Engineer: The target is a cupin domain protein from Gimesia, possibly one domain of it, with this sequence: MDKEPQPLSDASHLYEVERTQFHAQRPGFRIIELQISPTQSVPWHYHNHIQDTFYVIEGALKIYVQDPEEEITLAAGETFSVRPRRPHLVTNAGTTSTTFLVLQGIGEYDFVPLNEHGQ

The starting minibinder is: NSRRLIRSLRRFLRPYVEQVREELRERRDGDEDEEEDERLIEALEELAEELLESIAEEYERRQ

Backbone model:
């Protein structure tokens, strides 16, 4: 009974954040602002078609990726891009809330959740 | 402050828009796609300016 996780068109029910704001949402492209507390995260996942590009407005992010495994820390004003199908986990690297943009495109949005080990 | 944030964000957005433009060229499949791609880029550039203004106003208000 091994079943691949189904891609989701909406992942808002899978994790909690302090604040979400859409700055742009068009076919094939989204710009989202997220604010997360030190204990909140966007859980392990990947996207089939879009690239995620992160820009930190305030605070710090720590992003864990696979294929290959890397750990990236971003301070305010720094960026990192995650190609389609690369698993990633987005966490707060600091002790206060972190606010960041996620620019997502180009392509159809989906969210493929993974377990707590990125599998 | 908000002025430094806006400068940093502009520095990020410029190459980002060019990356999107290049990706669209690589995916293009015909002349009709070219017109739609140019409209998307124009809209993205307009949205980028609106985004900068919105974020600057938001973060000035929070101070």

Analyst: All structures and binding effects here are computer predictions, not measurements.

Engineer: What does Leu9Gly do in the binder's first helix?

Analyst: Computed binding goes down. Leu9 packs against the target's Tyr55 and hydrogen-bonds to it through the backbone, whereas the glycine candidate has no reliable binding pose. Glycine probably both removes nonpolar packing and loosens the helix.

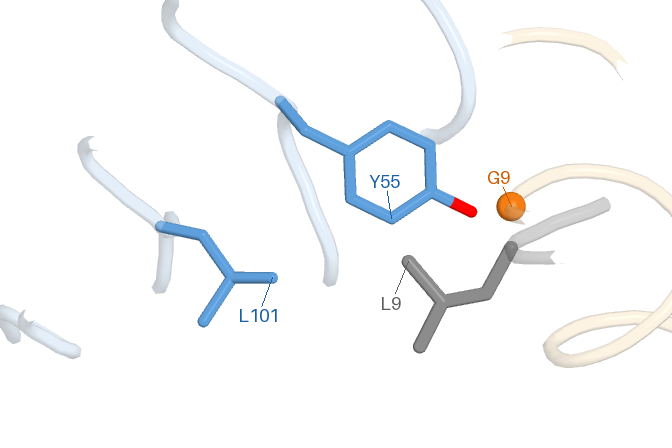
Leu9Gly near target Tyr55 and Leu101, with the old side chain gray, the new one orange and target residues blue. Throughout, dashed lines are the polar contacts of just the one model drawn; some don't hold up in repeat predictions, and the text doesn't count them.

Engineer: What about Leu5Val + Tyr16Ile + Leu40Glu + Leu44Val?

Analyst: Predicted affinity is lower, and the pose is uncertain. In the parent sequence, Leu5 rests on target Ile57, Tyr16 on Phe29, Thr53 and Leu103, and Leu44 on Phe29, while Leu40 grazes Ile106. Shorter side chains may fall short of these surfaces, but no single replacement can be blamed.

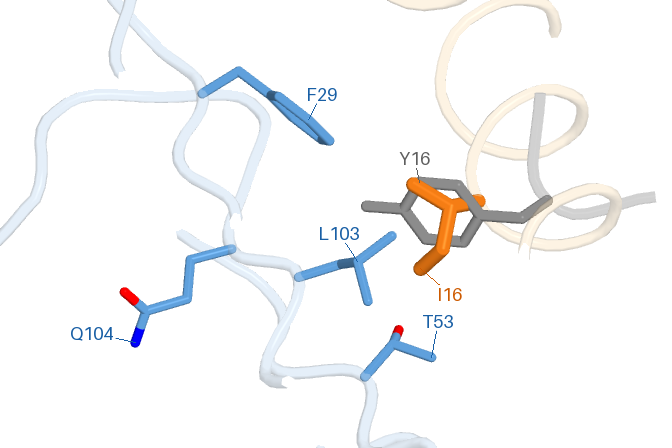
Tyr16Ile with target Phe29, Thr53 and Leu103.

Engineer: And Tyr16Met + Ser54Thr?

Analyst: That is a large predicted loss, with no dependable pose. Methionine lacks the flat ring that Tyr16 lays on target Phe29, Thr53 and Leu103. Ser54, in the second helix, only brushes target Gln21 and His23, but branched threonine suits helices poorly, so either replacement could matter.

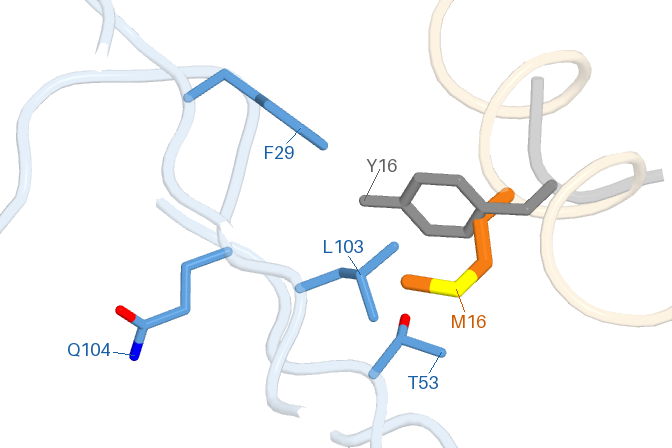
Tyr16Met beside target Phe29, Thr53 and Leu103.

Engineer: How does Tyr16Arg + Glu58Asp fare?

Analyst: Computed binding drops sharply and the binder's placement becomes unclear. Arginine brings a charge to the largely nonpolar patch that Tyr16 covers, while Glu58 hardly reaches target Arg19 and Gln21. I suspect the lost ring, though Tyr16 is not replaced alone.

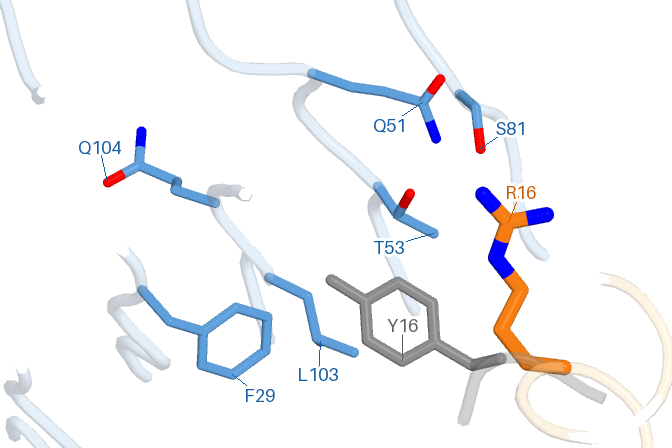
Tyr16Arg among target Phe29, Gln51, Thr53 and Leu103.

Engineer: What happens with Glu36Ala in the second helix?

Analyst: Predicted affinity is higher, so this becomes the parent sequence. Neither side chain keeps a contact with the target, so the interface doesn't explain it. Alanine may steady the helix and ease repulsion in a very acidic stretch of the binder.

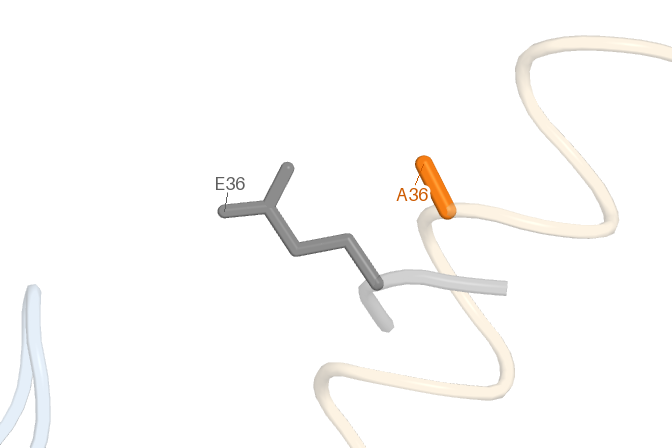
Glu36Ala, with no target residue near enough to draw.

Engineer: And Ser54Gly?

Analyst: It is predicted to destabilize the complex greatly, leaving no trustworthy pose. Ser54's light touch on target Gln21 and His23 seems too little to account for that. Glycine's flexibility within the helix may contribute.

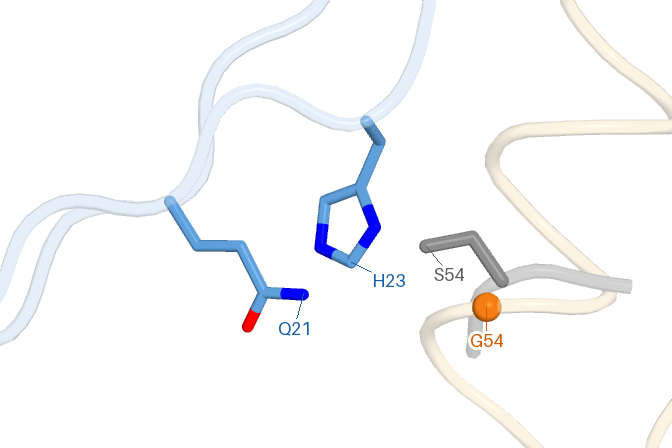
Ser54Gly next to target Gln21 and His23.

Engineer: What does Arg62Gly do near the binder's C-terminus?

Analyst: It is expected to reduce affinity. Arg62 lies close to the target's Arg19, a like charge, and glycine makes no lasting contact. Removing that repulsion ought to help, so the contacts don't explain the result; perhaps the helix end frays.

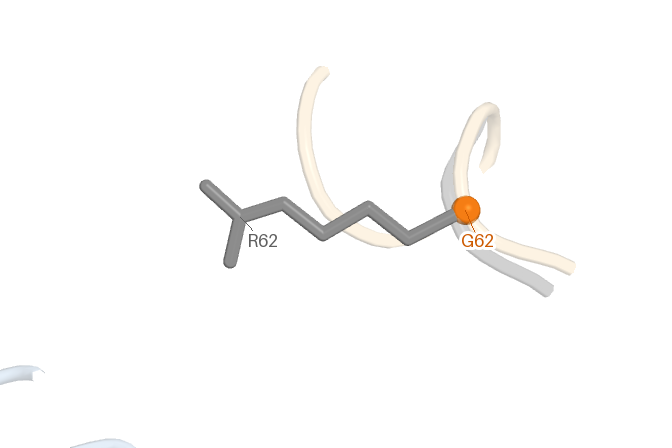
Arg62Gly, with no target residue within drawing range.

Engineer: What about Ser8Glu + Glu34Arg + Ala43Asp + Leu51Met?

Analyst: Computed binding goes up, and all four carry forward. Met51 packs on target His23 and Ile31 as leucine does, and binder Ile55 gains packing on target Leu101. Glu8 only skims target Tyr55, giving up serine's hydrogen bond. Position 34 stays clear of the target, and Asp43 has no steady partner where alanine grazed target Arg26. The credit can't be assigned to any one replacement.

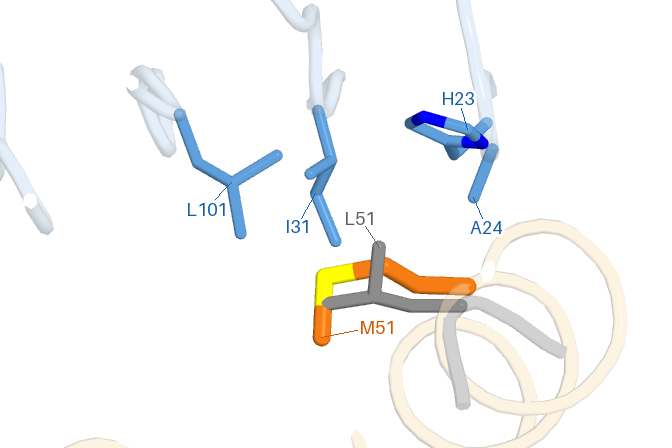
Leu51Met with target His23, Ala24, Ile31 and Leu101.

Engineer: And Met51Phe on that background?

Analyst: Predicted affinity is essentially unchanged, so methionine stays. The ring keeps target His23 and Ile31 and also reaches Leu101, but binder Leu9 and Ile55 lose their packing on that same leucine. The extra bulk appears to trade contacts with its neighbours.

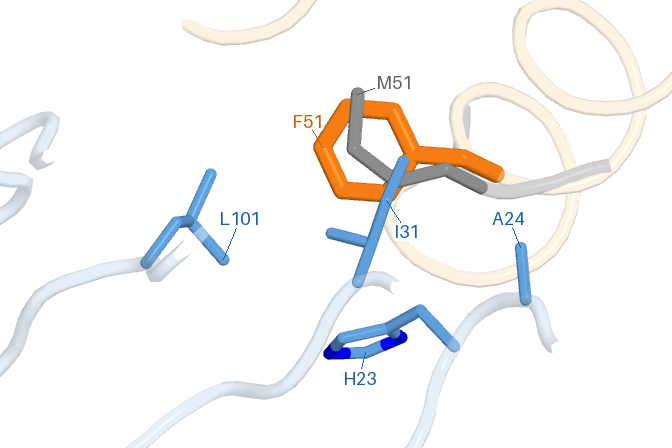
Met51Phe with target His23, Ala24, Ile31 and Leu101.

Engineer: How does Phe12Met + Glu58Met do?

Analyst: The predicted loss is large, and no clear pose emerges. Phe12 spans target Thr53, Tyr55, Thr79 and Leu103, a broad strand surface that a flexible methionine may cover poorly. Glu58, which packs on target Gln21 in this parent sequence, could also contribute.

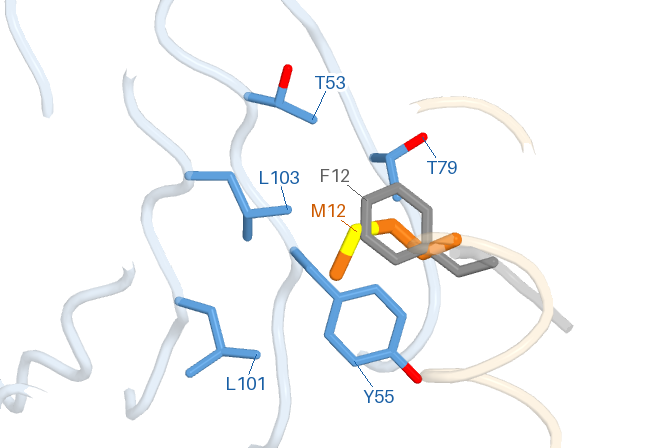
Phe12Met against target Thr53, Tyr55, Thr79 and Leu103.

Engineer: What about Tyr59Leu, late in the second helix?

Analyst: Predicted affinity is far lower, with the pose in doubt. Tyr59 hydrogen-bonds to target Glu33 and packs on both Glu33 and Ile57. Leucine has neither the hydroxyl nor the ring's reach, so it probably can't serve this mixed polar and nonpolar site.

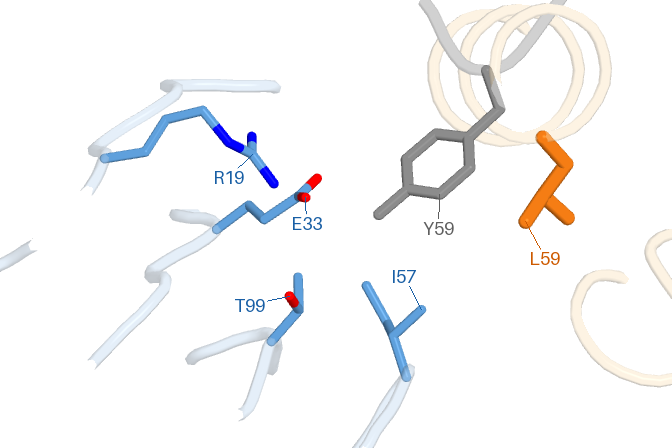
Tyr59Leu near target Arg19, Glu33 and Ile57.

Engineer: And Phe12Ala?

Analyst: Computed binding falls steeply, and the binder has no convincing placement. A methyl group can't stand in for the ring across target Thr53, Tyr55, Thr79 and Leu103. Because this replacement comes alone, it points to Phe12 as an anchor.

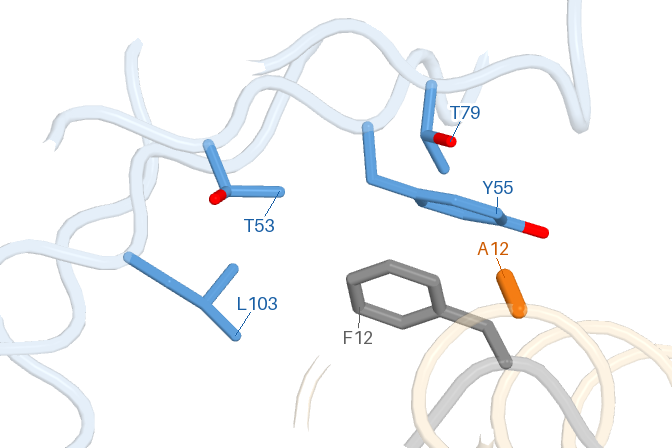
Phe12Ala facing target Thr53, Tyr55, Thr79 and Leu103.

Engineer: What comes of Leu9Ile + Glu53Arg?

Analyst: The pair is predicted to stabilize the complex and joins the parent sequence. Ile9 packs on target Tyr55 and Leu101 just as leucine does, and binder position 53 has no steady contact either way. The contacts leave the gain unexplained, though unlike glycine, isoleucine preserves nonpolar bulk at position 9.

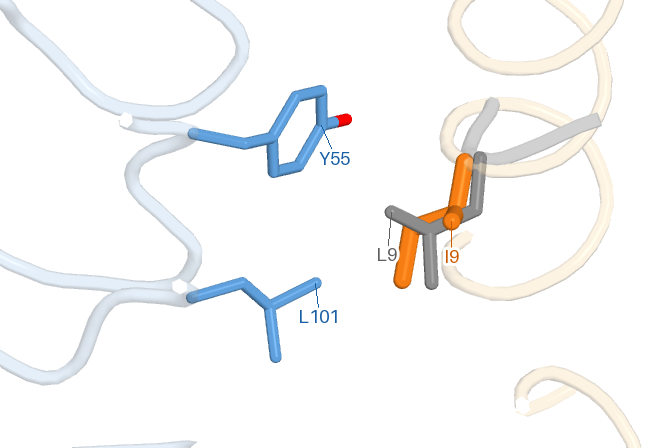
Leu9Ile beside target Tyr55 and Leu101.

Engineer: How about Leu5Val + Leu40Glu + Glu46Ala + Glu58Ser?

Analyst: They are expected to reduce affinity greatly, and the pose is unresolved. In the parent sequence, Leu5 packs on target Ile57, Leu40 on Ile106 and Glu58 on Gln21, while Glu46 forms a salt bridge with Arg26. The candidate shortens packing side chains, puts a charge by a nonpolar residue and removes the bridging acid; their shares can't be separated.

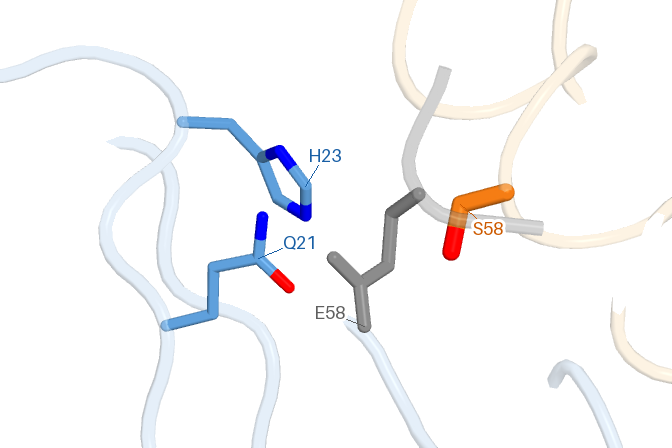
Glu58Ser near target Gln21 and His23.

Engineer: And Leu40Tyr + Ser54Tyr?

Analyst: Computed binding goes far down, without a credible pose. Leu40 sits against target Ile106, and Ser54 in this parent sequence packs on and hydrogen-bonds to target His23. Either site might be too tight for a ring.

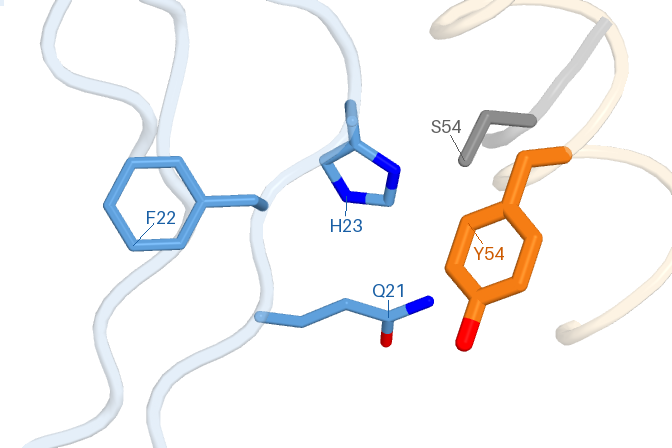
Ser54Tyr alongside target Gln21, Phe22 and His23.

Engineer: What does Leu40Tyr do alone?

Analyst: It too gives a large predicted loss and an uncertain pose. It is therefore enough by itself, leaving the effect of Ser54Tyr unknown. The target's loop at Ile106 seems to favor a moderate aliphatic side chain, consistent with the poorer candidates carrying Glu40.

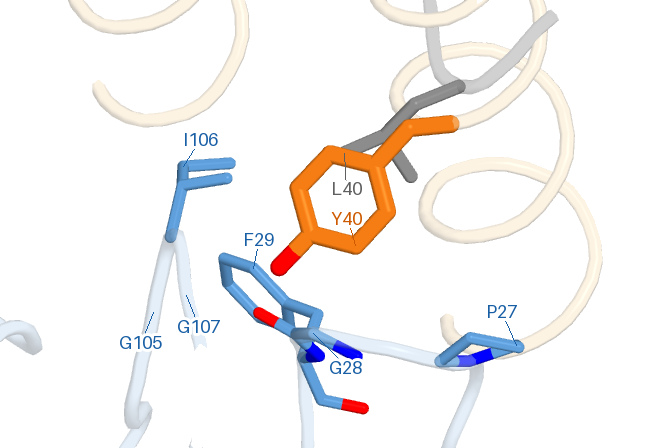
Leu40Tyr near target Pro27, Phe29 and Ile106.

Engineer: What about Phe12Leu + Leu47Val?

Analyst: Predicted affinity is much lower, and no pose is well supported. Leu47 packs on target Ala24, Gln25, Arg26, Phe29 and Ile31, which valine may not match. Phe12 also loses its ring over target Thr53, Tyr55, Thr79 and Leu103, and the alanine result suggests that could suffice.

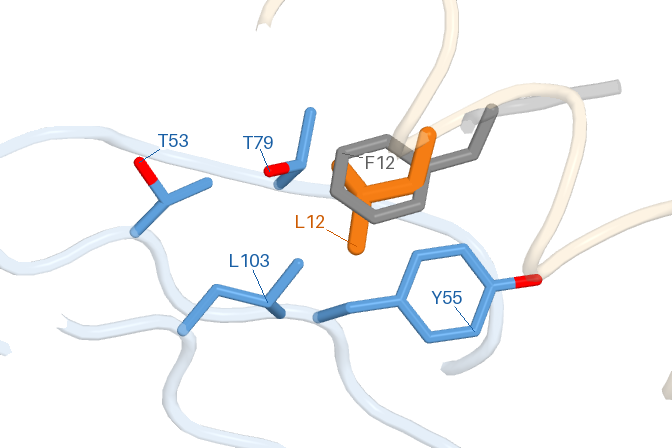
Phe12Leu over target Thr53, Tyr55, Thr79 and Leu103.

Engineer: And Leu47Ala + Met51Leu?

Analyst: This is a predicted gain, and both are kept. Ala47 retains only target Phe29 from leucine's broad footprint, while the restored Leu51 reaches target His23, Ile31 and Leu101, where methionine in the parent sequence touches just Ile31. Binder Asp43 now forms a salt bridge with target Arg26 and packs on Phe29, and Ser54 shifts its hydrogen bond from target His23 to Gln21. Binder Tyr16 loses target Phe29, and Glu50 loses Ala24. The smaller residue may let the second helix settle differently, though neither replacement is isolated.

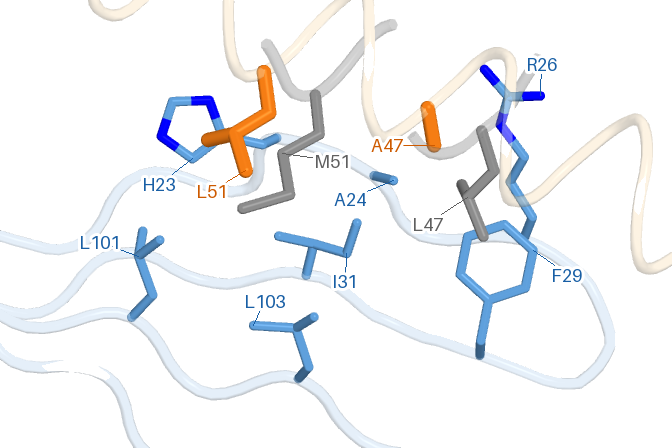
Leu47Ala + Met51Leu with target His23, Arg26, Phe29, Ile31 and Leu101.

Engineer: Which design is best overall?

Analyst: That one, with a confidently modelled interface and far higher predicted affinity than the start. It carries Ser8Glu + Leu9Ile + Glu34Arg + Glu36Ala + Ala43Asp + Leu47Ala + Glu53Arg, and reads: NSRRLIREIRRFLRPYVEQVREELRERRDGDEDREADERLIEDLEEAAEELLRSIAEEYERRQ

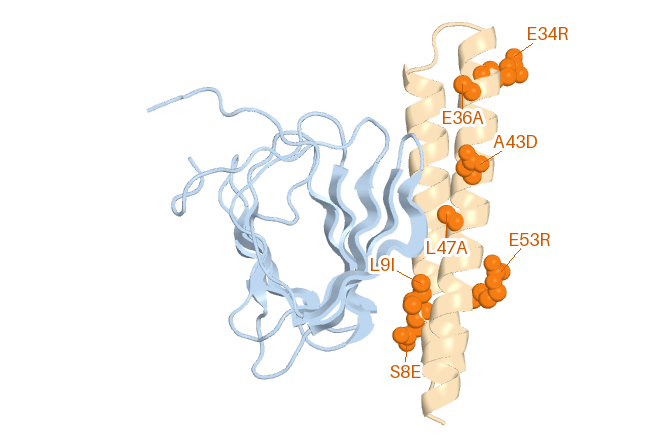
The whole final complex, with the target pale blue, the binder pale orange and side chains that differ from the start as orange spheres.

Engineer: So what does this target want from a binder?

Analyst: The predictions favor two helices laying nonpolar side chains across its strands. On the first, they favor an aromatic Phe12 over target Thr53, Tyr55, Thr79 and Leu103, and leucine or isoleucine at position 9 against Tyr55. Tyr16 on target Thr53 and Leu103 also looks worth keeping, though that evidence comes from combined replacements. Binder Leu5 and Val20 extend the packing to target Ile57 and Ile106.

On the second helix, they favor Leu40 against target Phe29 and Ile106, Leu44 and a small Ala47 on Phe29, and Leu51 over His23, Ile31 and Leu101, where a ring in place of methionine adds nothing. Binder Asp43, Glu46 and Glu50 pair their negative charges with target Arg26, Ser54 hydrogen-bonds to target Gln21, and Tyr59 rests on target Ile57.

The predictions disfavor glycine at binder positions 9, 54 and 62, giving up the rings at 12 or 59, and tyrosine or probably a negative charge at 40.